Sequence changes in a nanobody designed against a Bdellovibrio iron transport protein

The target was putative ferrous iron transport protein A from Bdellovibrio: MNLHDMTIKSGQSVEITGFAGEDVLRERLHEMGLRVGSIITILGKAPFGGPLLIRFNTSFLALRKEEASCALVMLK

The starting nanobody, numbered sequentially along its chain, was: QLQLVESGGGLVQAGGSLRLSCTASGSTYLQGWFRQGPGKEREFVAYIDVETGDTYYADSVKGRFTISRDNAKNTLYLQMNSLKSEDTAVYYCAAIGAKNRGISVWGKGTRVTVSS

Predicted starting complex, target first:
Amino acid sequence: MNLHDMTIKSGQSVEITGFAGEDVLRERLHEMGLRVGSIITILGKAPFGGPLLIRFNTSFLALRKEEASCALVMLK
Amino acid sequence: QLQLVESGGGLVQAGGSLRLSCTASGSTYLQGWFRQGPGKEREFVAYIDVETGDTYYADSVKGRFTISRDNAKNTLYLQMNSLKSEDTAVYYCAAIGAKNRGISVWGKGTRVTVSS
Repeated sequence: MNLHDMTIKSGQSVEITGFAGEDVLRERLHEMGLRVGSIITILGKAPFGGPLLIRFNTSFLALRKEEASCALVMLK
Repeated sequence: QLQLVESGGGLVQAGGSLRLSCTASGSTYLQGWFRQGPGKEREFVAYIDVETGDTYYADSVKGRFTISRDNAKNTLYLQMNSLKSEDTAVYYCAAIGAKNRGISVWGKGTRVTVSS
């Protein structure tokens, strides 16, 4: 599943297992410090396709739908 | 160096209102409000997308809080109405800019205490 999956709820943690999609979007995720093996916590989901707010290490990130869709994840 | 300064906190009775402000000393593209109540983890409150103007809220504050931004003053606001005791927390604004991706910038916080 990817990070945009509707079954992932606020408060859950996921592990990044891979990246997919367009090179420019994967590069943006990599520039934010996200890597295979990263553990992230979902802080909030915006309605209507708005950004996903996550916690990663000591950082808070706002991912747009298209960015979140590029991160492949599994529930922890 | 990017710095965020929150203001507008204080003591208010339940049912009352406060407006928080956050100013930044540099360029920032994205801003949100978070809060940390006594003995709790920091939680998301509200977020505004500076490109689209879309607003997003935690379920616990929907309909009571309104986030807005004055781009000319580079100032972020949080209008808090119908305050409840569970809204008692230190409120933080946060910025994530394109140049600061992956880095959270926090202010020192402003304390809101809601008494019954």

All structures, and the effect of every change, were computationally predicted rather than measured.

The first mutant carried Tyr29Trp and Tyr56Val in the binder. Neither tyrosine had assignable contacts, because the starting design could not be placed reliably on the target. The mutant ranked better and became the parent. Trp29 lay against target Pro51, Ala62 and Arg64, and Val56 against target Gly44, Lys45 and Ala46. Nonpolar contact at either patch may have settled the binder in place.

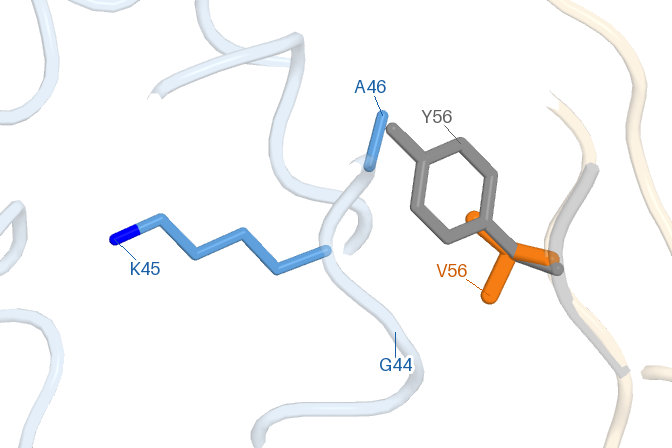
Tyr56Val beside target Gly44, Lys45 and Ala46, with the old side chain gray, the new one orange and target residues blue. Only one of the repeated predictions is pictured each time, with dashes for its possible hydrogen bonds; some don't hold up in repeat predictions, and the text doesn't count them.

Tyr47His was next paired with Ile103Leu. Tyr47 had hydrogen-bonded to the backbone of target Ala46 and Pro51 and touched Leu53, while Ile103 had rested on target Phe60, their backbones hydrogen-bonded. The modelled interaction became far weaker, and the parent was kept. No reliable pose emerged. Histidine may have been too short for tyrosine's bonds, or leucine less suited to strand pairing.

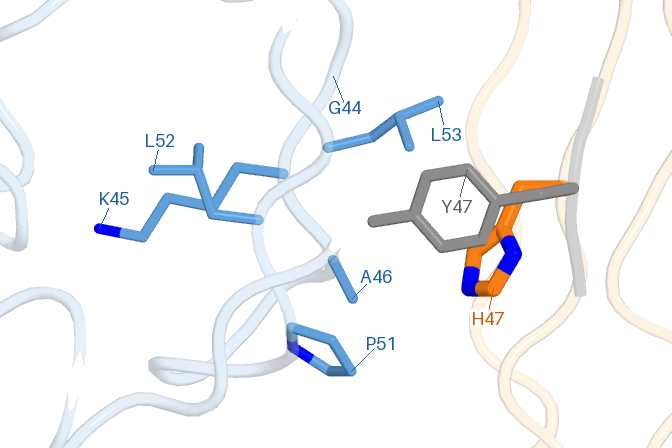
Tyr47His with target Ala46, Pro51 and Leu53.

Ala98Ser and Arg101Ser altered the binder's third variable loop. Ala98 had grazed target Arg64. Arg101 had contacted target Met32 and Arg64, paired with the Ala62 backbone and formed a salt bridge with Glu67, despite the nearby positive charges of Arg28 and Arg64. These changes were predicted to diminish binding and were dropped. The binder's placement became uncertain, perhaps because serine could not replace arginine's long reach.

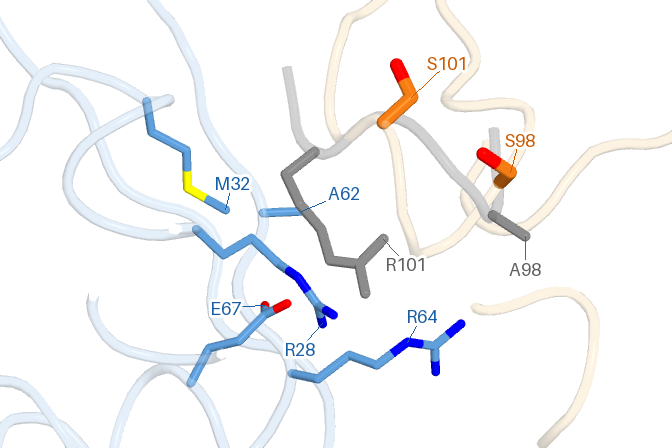
Arg101Ser and Ala98Ser with target Met32, Arg64 and Glu67.

Tyr47Thr and Arg101His replaced the side chains bonded to the target's Ala46 and Pro51 backbone and to its Glu67, respectively. The ranking was essentially unchanged, so the parent stayed. Thr47 touched only target Leu53, whereas His101 retained target Met32 and Ala62 and hydrogen-bonded to Glu67. Binder Arg42 also gained a hydrogen bond with target Arg55. Reduced repulsion at 101 may have offset losses at 47.

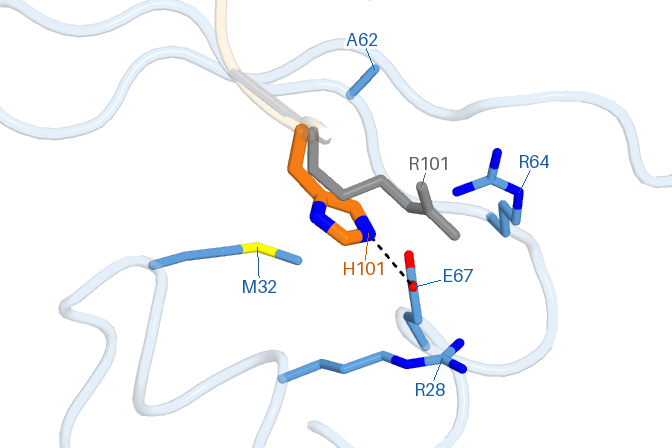
Arg101His among target Arg28, Met32, Arg64 and Glu67.

Another mutant combined Trp29Tyr, at the contact with target Pro51, Ala62 and Arg64, with Tyr47Ser, at the contact with target Ala46, Pro51 and Leu53. It was expected to be a far weaker binder and was discarded. It could not be positioned with confidence, suggesting that shrinking both aromatic residues removed too much anchoring surface.

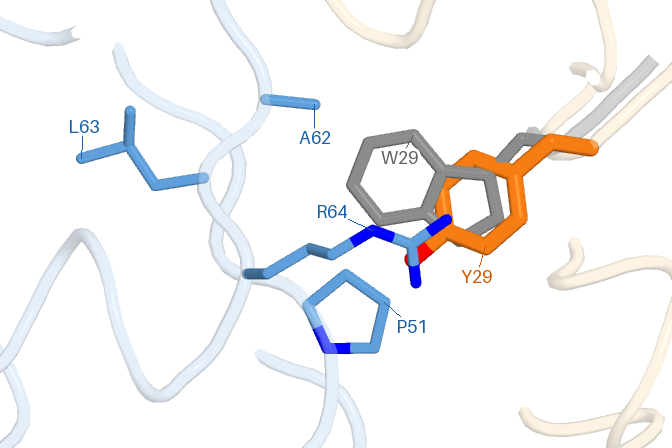
Trp29Tyr with target Pro51, Ala62 and Arg64.

Trp29Asp replaced the same tryptophan, while Asp49Lys reversed a charge just touching target Pro51. The pair ranked far worse and was not retained. Again no dependable pose was found. Although aspartate could in principle attract target Arg64, it probably could not substitute for a broad ring over proline and alanine.

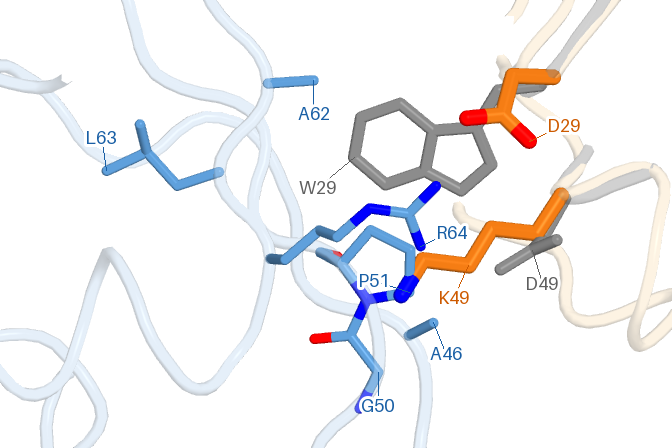
Trp29Asp and Asp49Lys near target Pro51, Ala62 and Arg64.

Arg101Tyr removed the positive charge near target Arg28, Arg64 and Glu67, and Gly102Ala added a methyl group where glycine had brushed target Phe60 and Leu61. The modelled interaction grew far stronger, and this mutant became the parent. Tyr101 lay on target Met32 and Leu61, kept the Ala62 pairing and hydrogen-bonded to the Glu31 backbone. Binder Tyr47 gained a bond to the target's Gly44 backbone. Tyrosine plausibly relieved repulsion while covering nonpolar surface, and Ala102, which added no contacts, may have stiffened the loop.

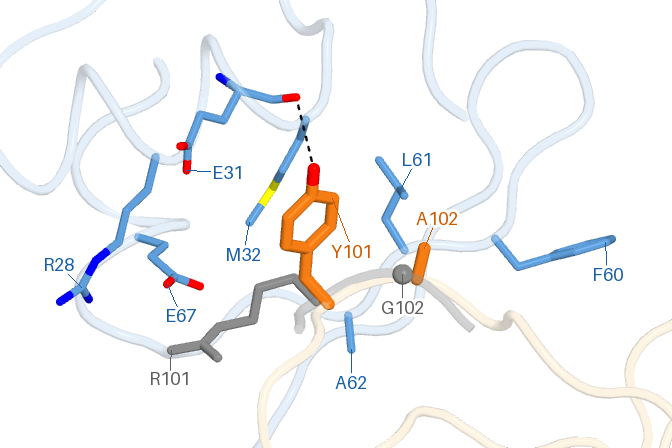
Arg101Tyr and Gly102Ala with target Glu31, Met32, Phe60 and Leu61.

Trp29Tyr was then combined with Tyr101Gly, altering the rings over target Pro51, Ala62 and Arg64 and over target Met32 and Leu61. Predicted binding diminished sharply, and the parent stood. Tyr29 only skimmed target Arg64, and Gly101 kept just its backbone pairing. Binder Tyr47 lost target Gly44. A new salt bridge from binder Asp49 to target Arg64 apparently could not repay the lost packing.

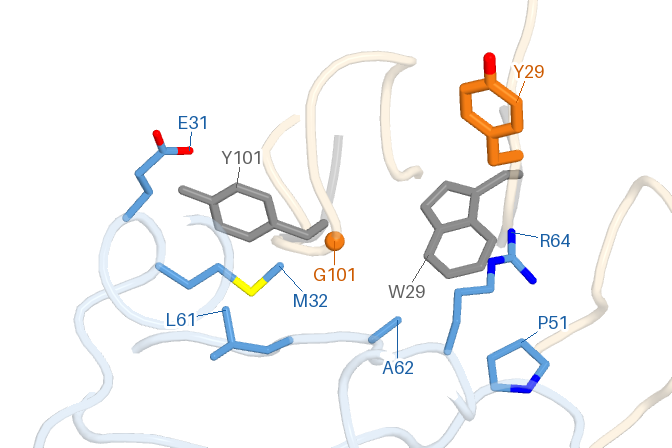
Tyr101Gly and Trp29Tyr with target Met32, Pro51, Leu61 and Arg64.

Tyr101Val and Ala102Glu changed the ring on target Met32 and Leu61 and the alanine bordering target Phe60. This mutant ranked worse and was set aside. Val101 retained target Met32 and Ala62 but lost Glu31 and Leu61, while Glu102 hydrogen-bonded to target Ser59 and touched Leu61. Valine's shorter reach or a charge beside leucine could have been responsible.

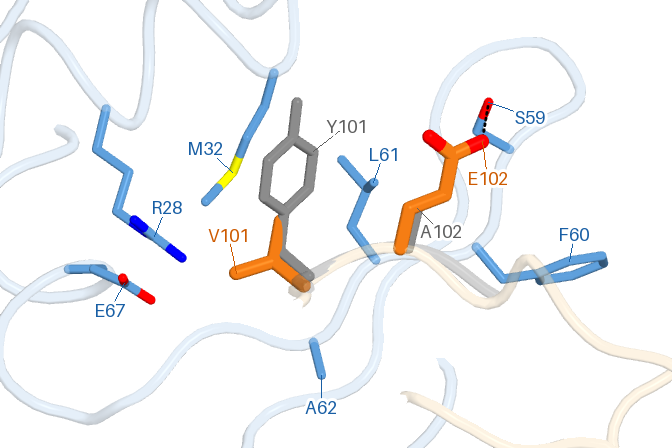
Tyr101Val and Ala102Glu with target Met32, Ser59 and Leu61.

Asp54Gly, at a glancing contact with target Pro47, accompanied Tyr101Asn, at the contact with target Glu31, Met32 and Leu61. Together they were predicted to boost binding and were carried forward. Asn101 kept target Met32 and the Ala62 pairing, adding hydrogen bonds to the Ala62 backbone and Glu67. These may have compensated for the ring, while Gly54, with unchanged contacts, may have eased a turn.

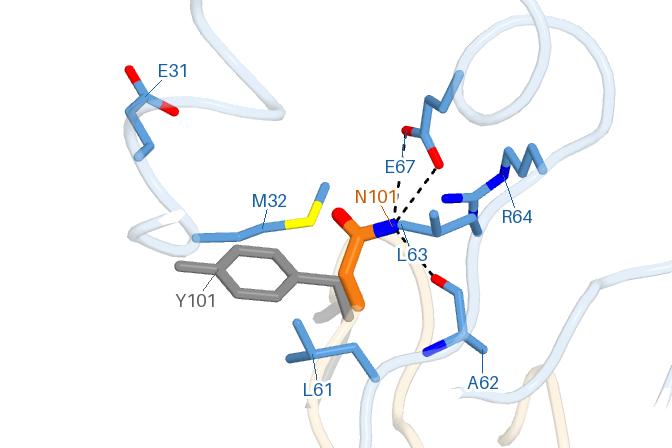
Tyr101Asn with target Met32, Ala62 and Glu67.

Leu30Arg and Lys99Ala followed. Leu30 had rested on target Pro51, and Lys99 had scarcely reached target Arg64. The modelled interaction weakened greatly, and neither change was kept. Arg30 sat near target Arg64, Ala99 made no lasting contact, and binder Trp29 lost target Pro51 and Ala62. Repulsion between the arginines may have dislodged the neighboring tryptophan.

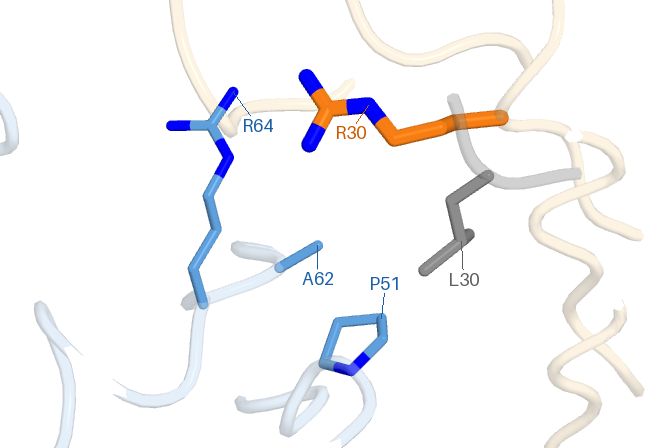
Leu30Arg beside target Pro51, Ala62 and Arg64.

Asn101Leu removed the amide bonded to target Ala62 and Glu67, and Ala102Gly the methyl group near target Phe60 and Leu61. The result was expected to be a weaker binder, leaving the parent in place. Leu101 touched target Arg28, Met32 and Glu67 but hydrogen-bonded only through its backbone, and Gly102 made marginal contacts. Lost polar bonds or a looser loop could explain the decline.

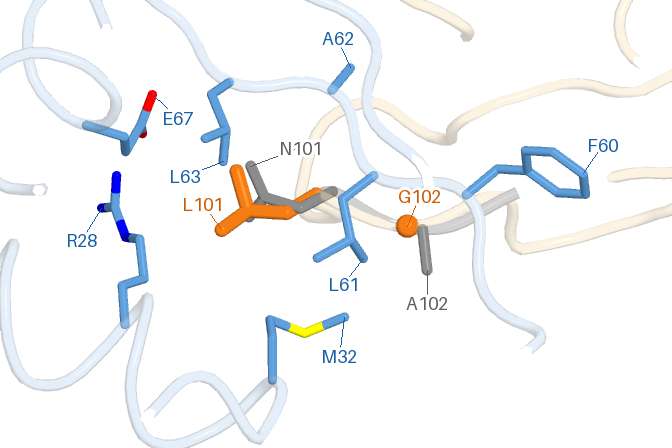
Asn101Leu and Ala102Gly with target Arg28, Met32, Leu61 and Glu67.

Tyr47Trp and Asp49Tyr enlarged two nearby residues. Tyr47 had bonded to the backbone of target Gly44, Ala46 and Pro51, and Asp49 had leaned on that proline. The mutant ranked worse and was dropped. Trp47 covered target Pro51, Leu52 and Leu53, and Tyr49 met target Gly50 and Pro51. Added bulk seemed a poor exchange for the hydrogen bonds of Tyr47.

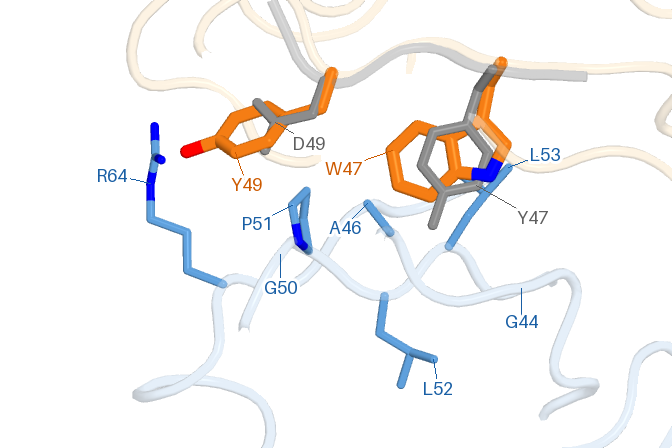
Tyr47Trp and Asp49Tyr with target Gly44, Ala46, Pro51 and Leu53.

Asn101Pro and Ala102Arg changed the residue paired with target Ala62 and its neighbor near target Phe60 and Leu61. They were predicted to diminish binding greatly and were not adopted. Pro101 had no stable contact, Arg102 touched target Met32, and binder Ile103 lost its hold on target Phe60. Proline lacks a backbone amide hydrogen and probably disrupted the pairing along this stretch.

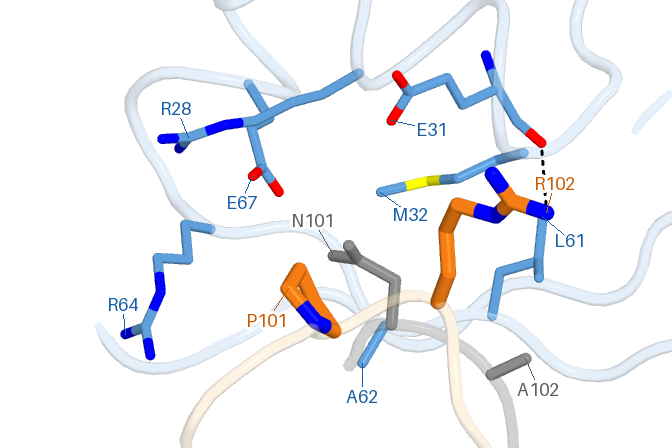
Asn101Pro and Ala102Arg with target Met32, Leu61 and Ala62.

Gly97Pro, at a position without persistent target contact, was combined with Asn101Tyr, which replaced the amide bonded to target Ala62 and Glu67. The mutant was expected to be a stronger binder and became the parent. Tyr101 again covered target Met32 and Leu61, and binder Glu51 gained a salt bridge with target Arg64. Pro97 made no steady contact but may have preorganized the loop. Since exchanges between asparagine and tyrosine had accompanied gains in both directions, neither residue was shown to be superior.

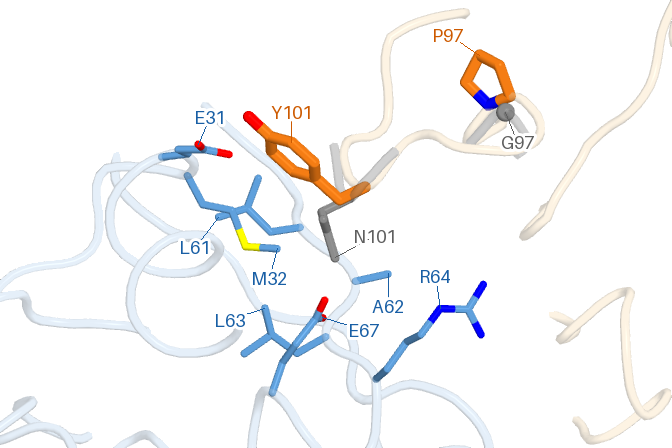
Asn101Tyr and Gly97Pro with target Met32, Leu61, Ala62 and Glu67.

Gly54Asp and Ala102Gly restored two starting residues. Gly54 had lightly touched target Pro47 and Phe48, and Ala102 target Phe60 and Leu61. The modelled interaction became much weaker, so the parent remained. Asp54 settled against target Pro47 and Gly102 stayed peripheral, while binder Tyr47 lost target Gly44 and binder Glu51 lost its salt bridge. The local contacts did not explain so large an effect, which may have reflected loop shape.

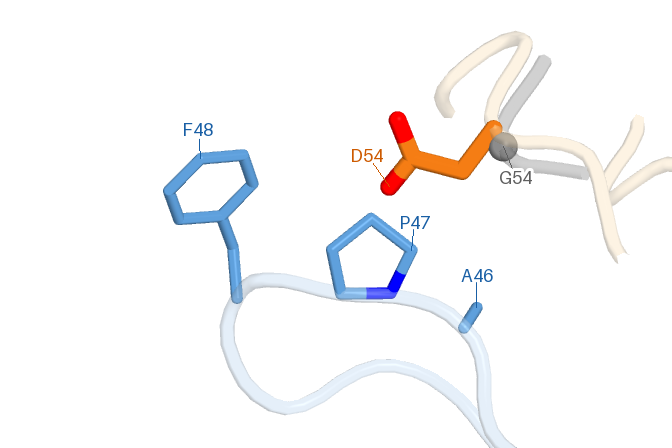
Gly54Asp beside target Ala46, Pro47 and Phe48.

Val56Leu and Ile103Tyr enlarged the residues lying on target Gly44 and Ala46 and on target Phe60, respectively. This combination ranked worse and was not kept. Leu56 met target Gly44 and Lys45, and Tyr103 added target Leu53 while retaining Phe60. However, binder Phe44 and Tyr47 lost target Leu43 and Gly44, respectively, suggesting that the larger side chains crowded their neighbors.

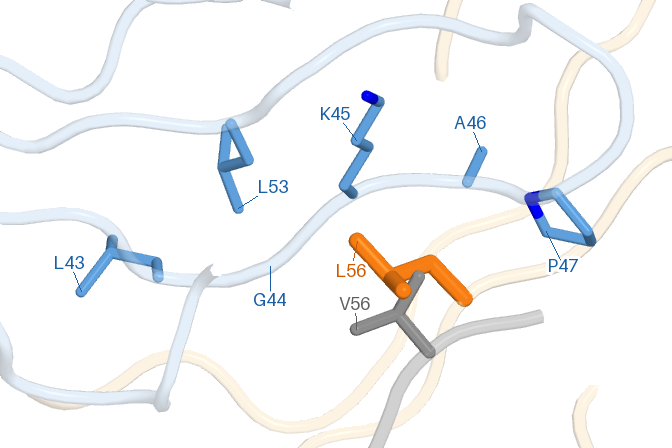
Val56Leu with target Leu43, Gly44, Lys45 and Ala46.

Tyr47Ala removed the side chain bonded to target Gly44, Ala46 and Pro51, and Glu51Arg reversed the charge paired with target Arg64. Predicted binding diminished steeply, and the parent was retained. Ala47 only grazed target Leu53, and Arg51 hardly reached target Phe48 and Gly49. The lost hydrogen bonds, packing and salt bridge may all have contributed.

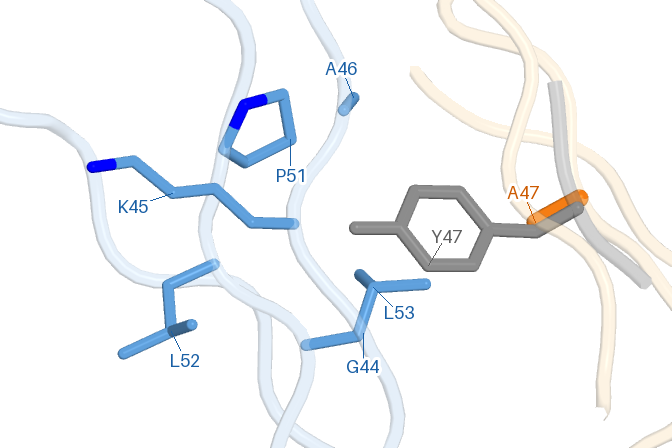
Tyr47Ala with target Gly44, Ala46, Pro51 and Leu53.

The best design overall carried Tyr29Trp, Asp54Gly, Tyr56Val, Gly97Pro, Arg101Tyr and Gly102Ala. It ranked far better than the start and had a confidently predicted interface. Its sequence was: QLQLVESGGGLVQAGGSLRLSCTASGSTWLQGWFRQGPGKEREFVAYIDVETGGTVYADSVKGRFTISRDNAKNTLYLQMNSLKSEDTAVYYCAAIPAKNYAISVWGKGTRVTVSS

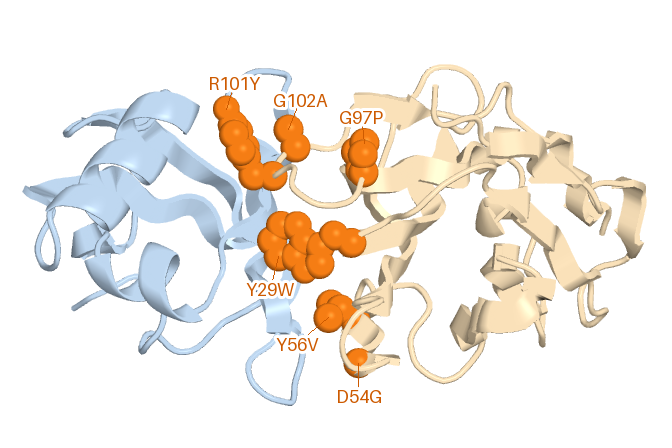
The final complex, with the target pale blue, the binder pale orange and side chains differing from the start as orange spheres.

Although the paired changes left individual contributions uncertain, the predictions favored a binder that covered the target's nonpolar strand surface and hydrogen-bonded to its backbone. They favored tryptophan at binder position 29 over target Pro51, Ala62 and Arg64, tyrosine at 47 for the backbone of target Gly44, Ala46 and Pro51, and compact valine at 56. Binder positions 101 and 103 paired with the backbone of target Ala62 and Phe60. The preferred designs had tyrosine or asparagine at 101, both uncharged and able to hydrogen-bond, and isoleucine at 103. Binder Phe34 and Trp106 also covered target Phe60, and binder Phe44 covered target Leu43 and Leu53, though none was varied.

Around this core, the predictions favored an acidic residue at binder position 51 facing target Arg64, together with binder Gly54, Pro97 and Ala102, probably for loop shape. They disfavored mutants that placed arginine at 30 or 51, shrank Trp29, put proline or a very small residue at 101, reduced Tyr47 to alanine or serine, or added bulk at 47 and 49 or at 56 and 103.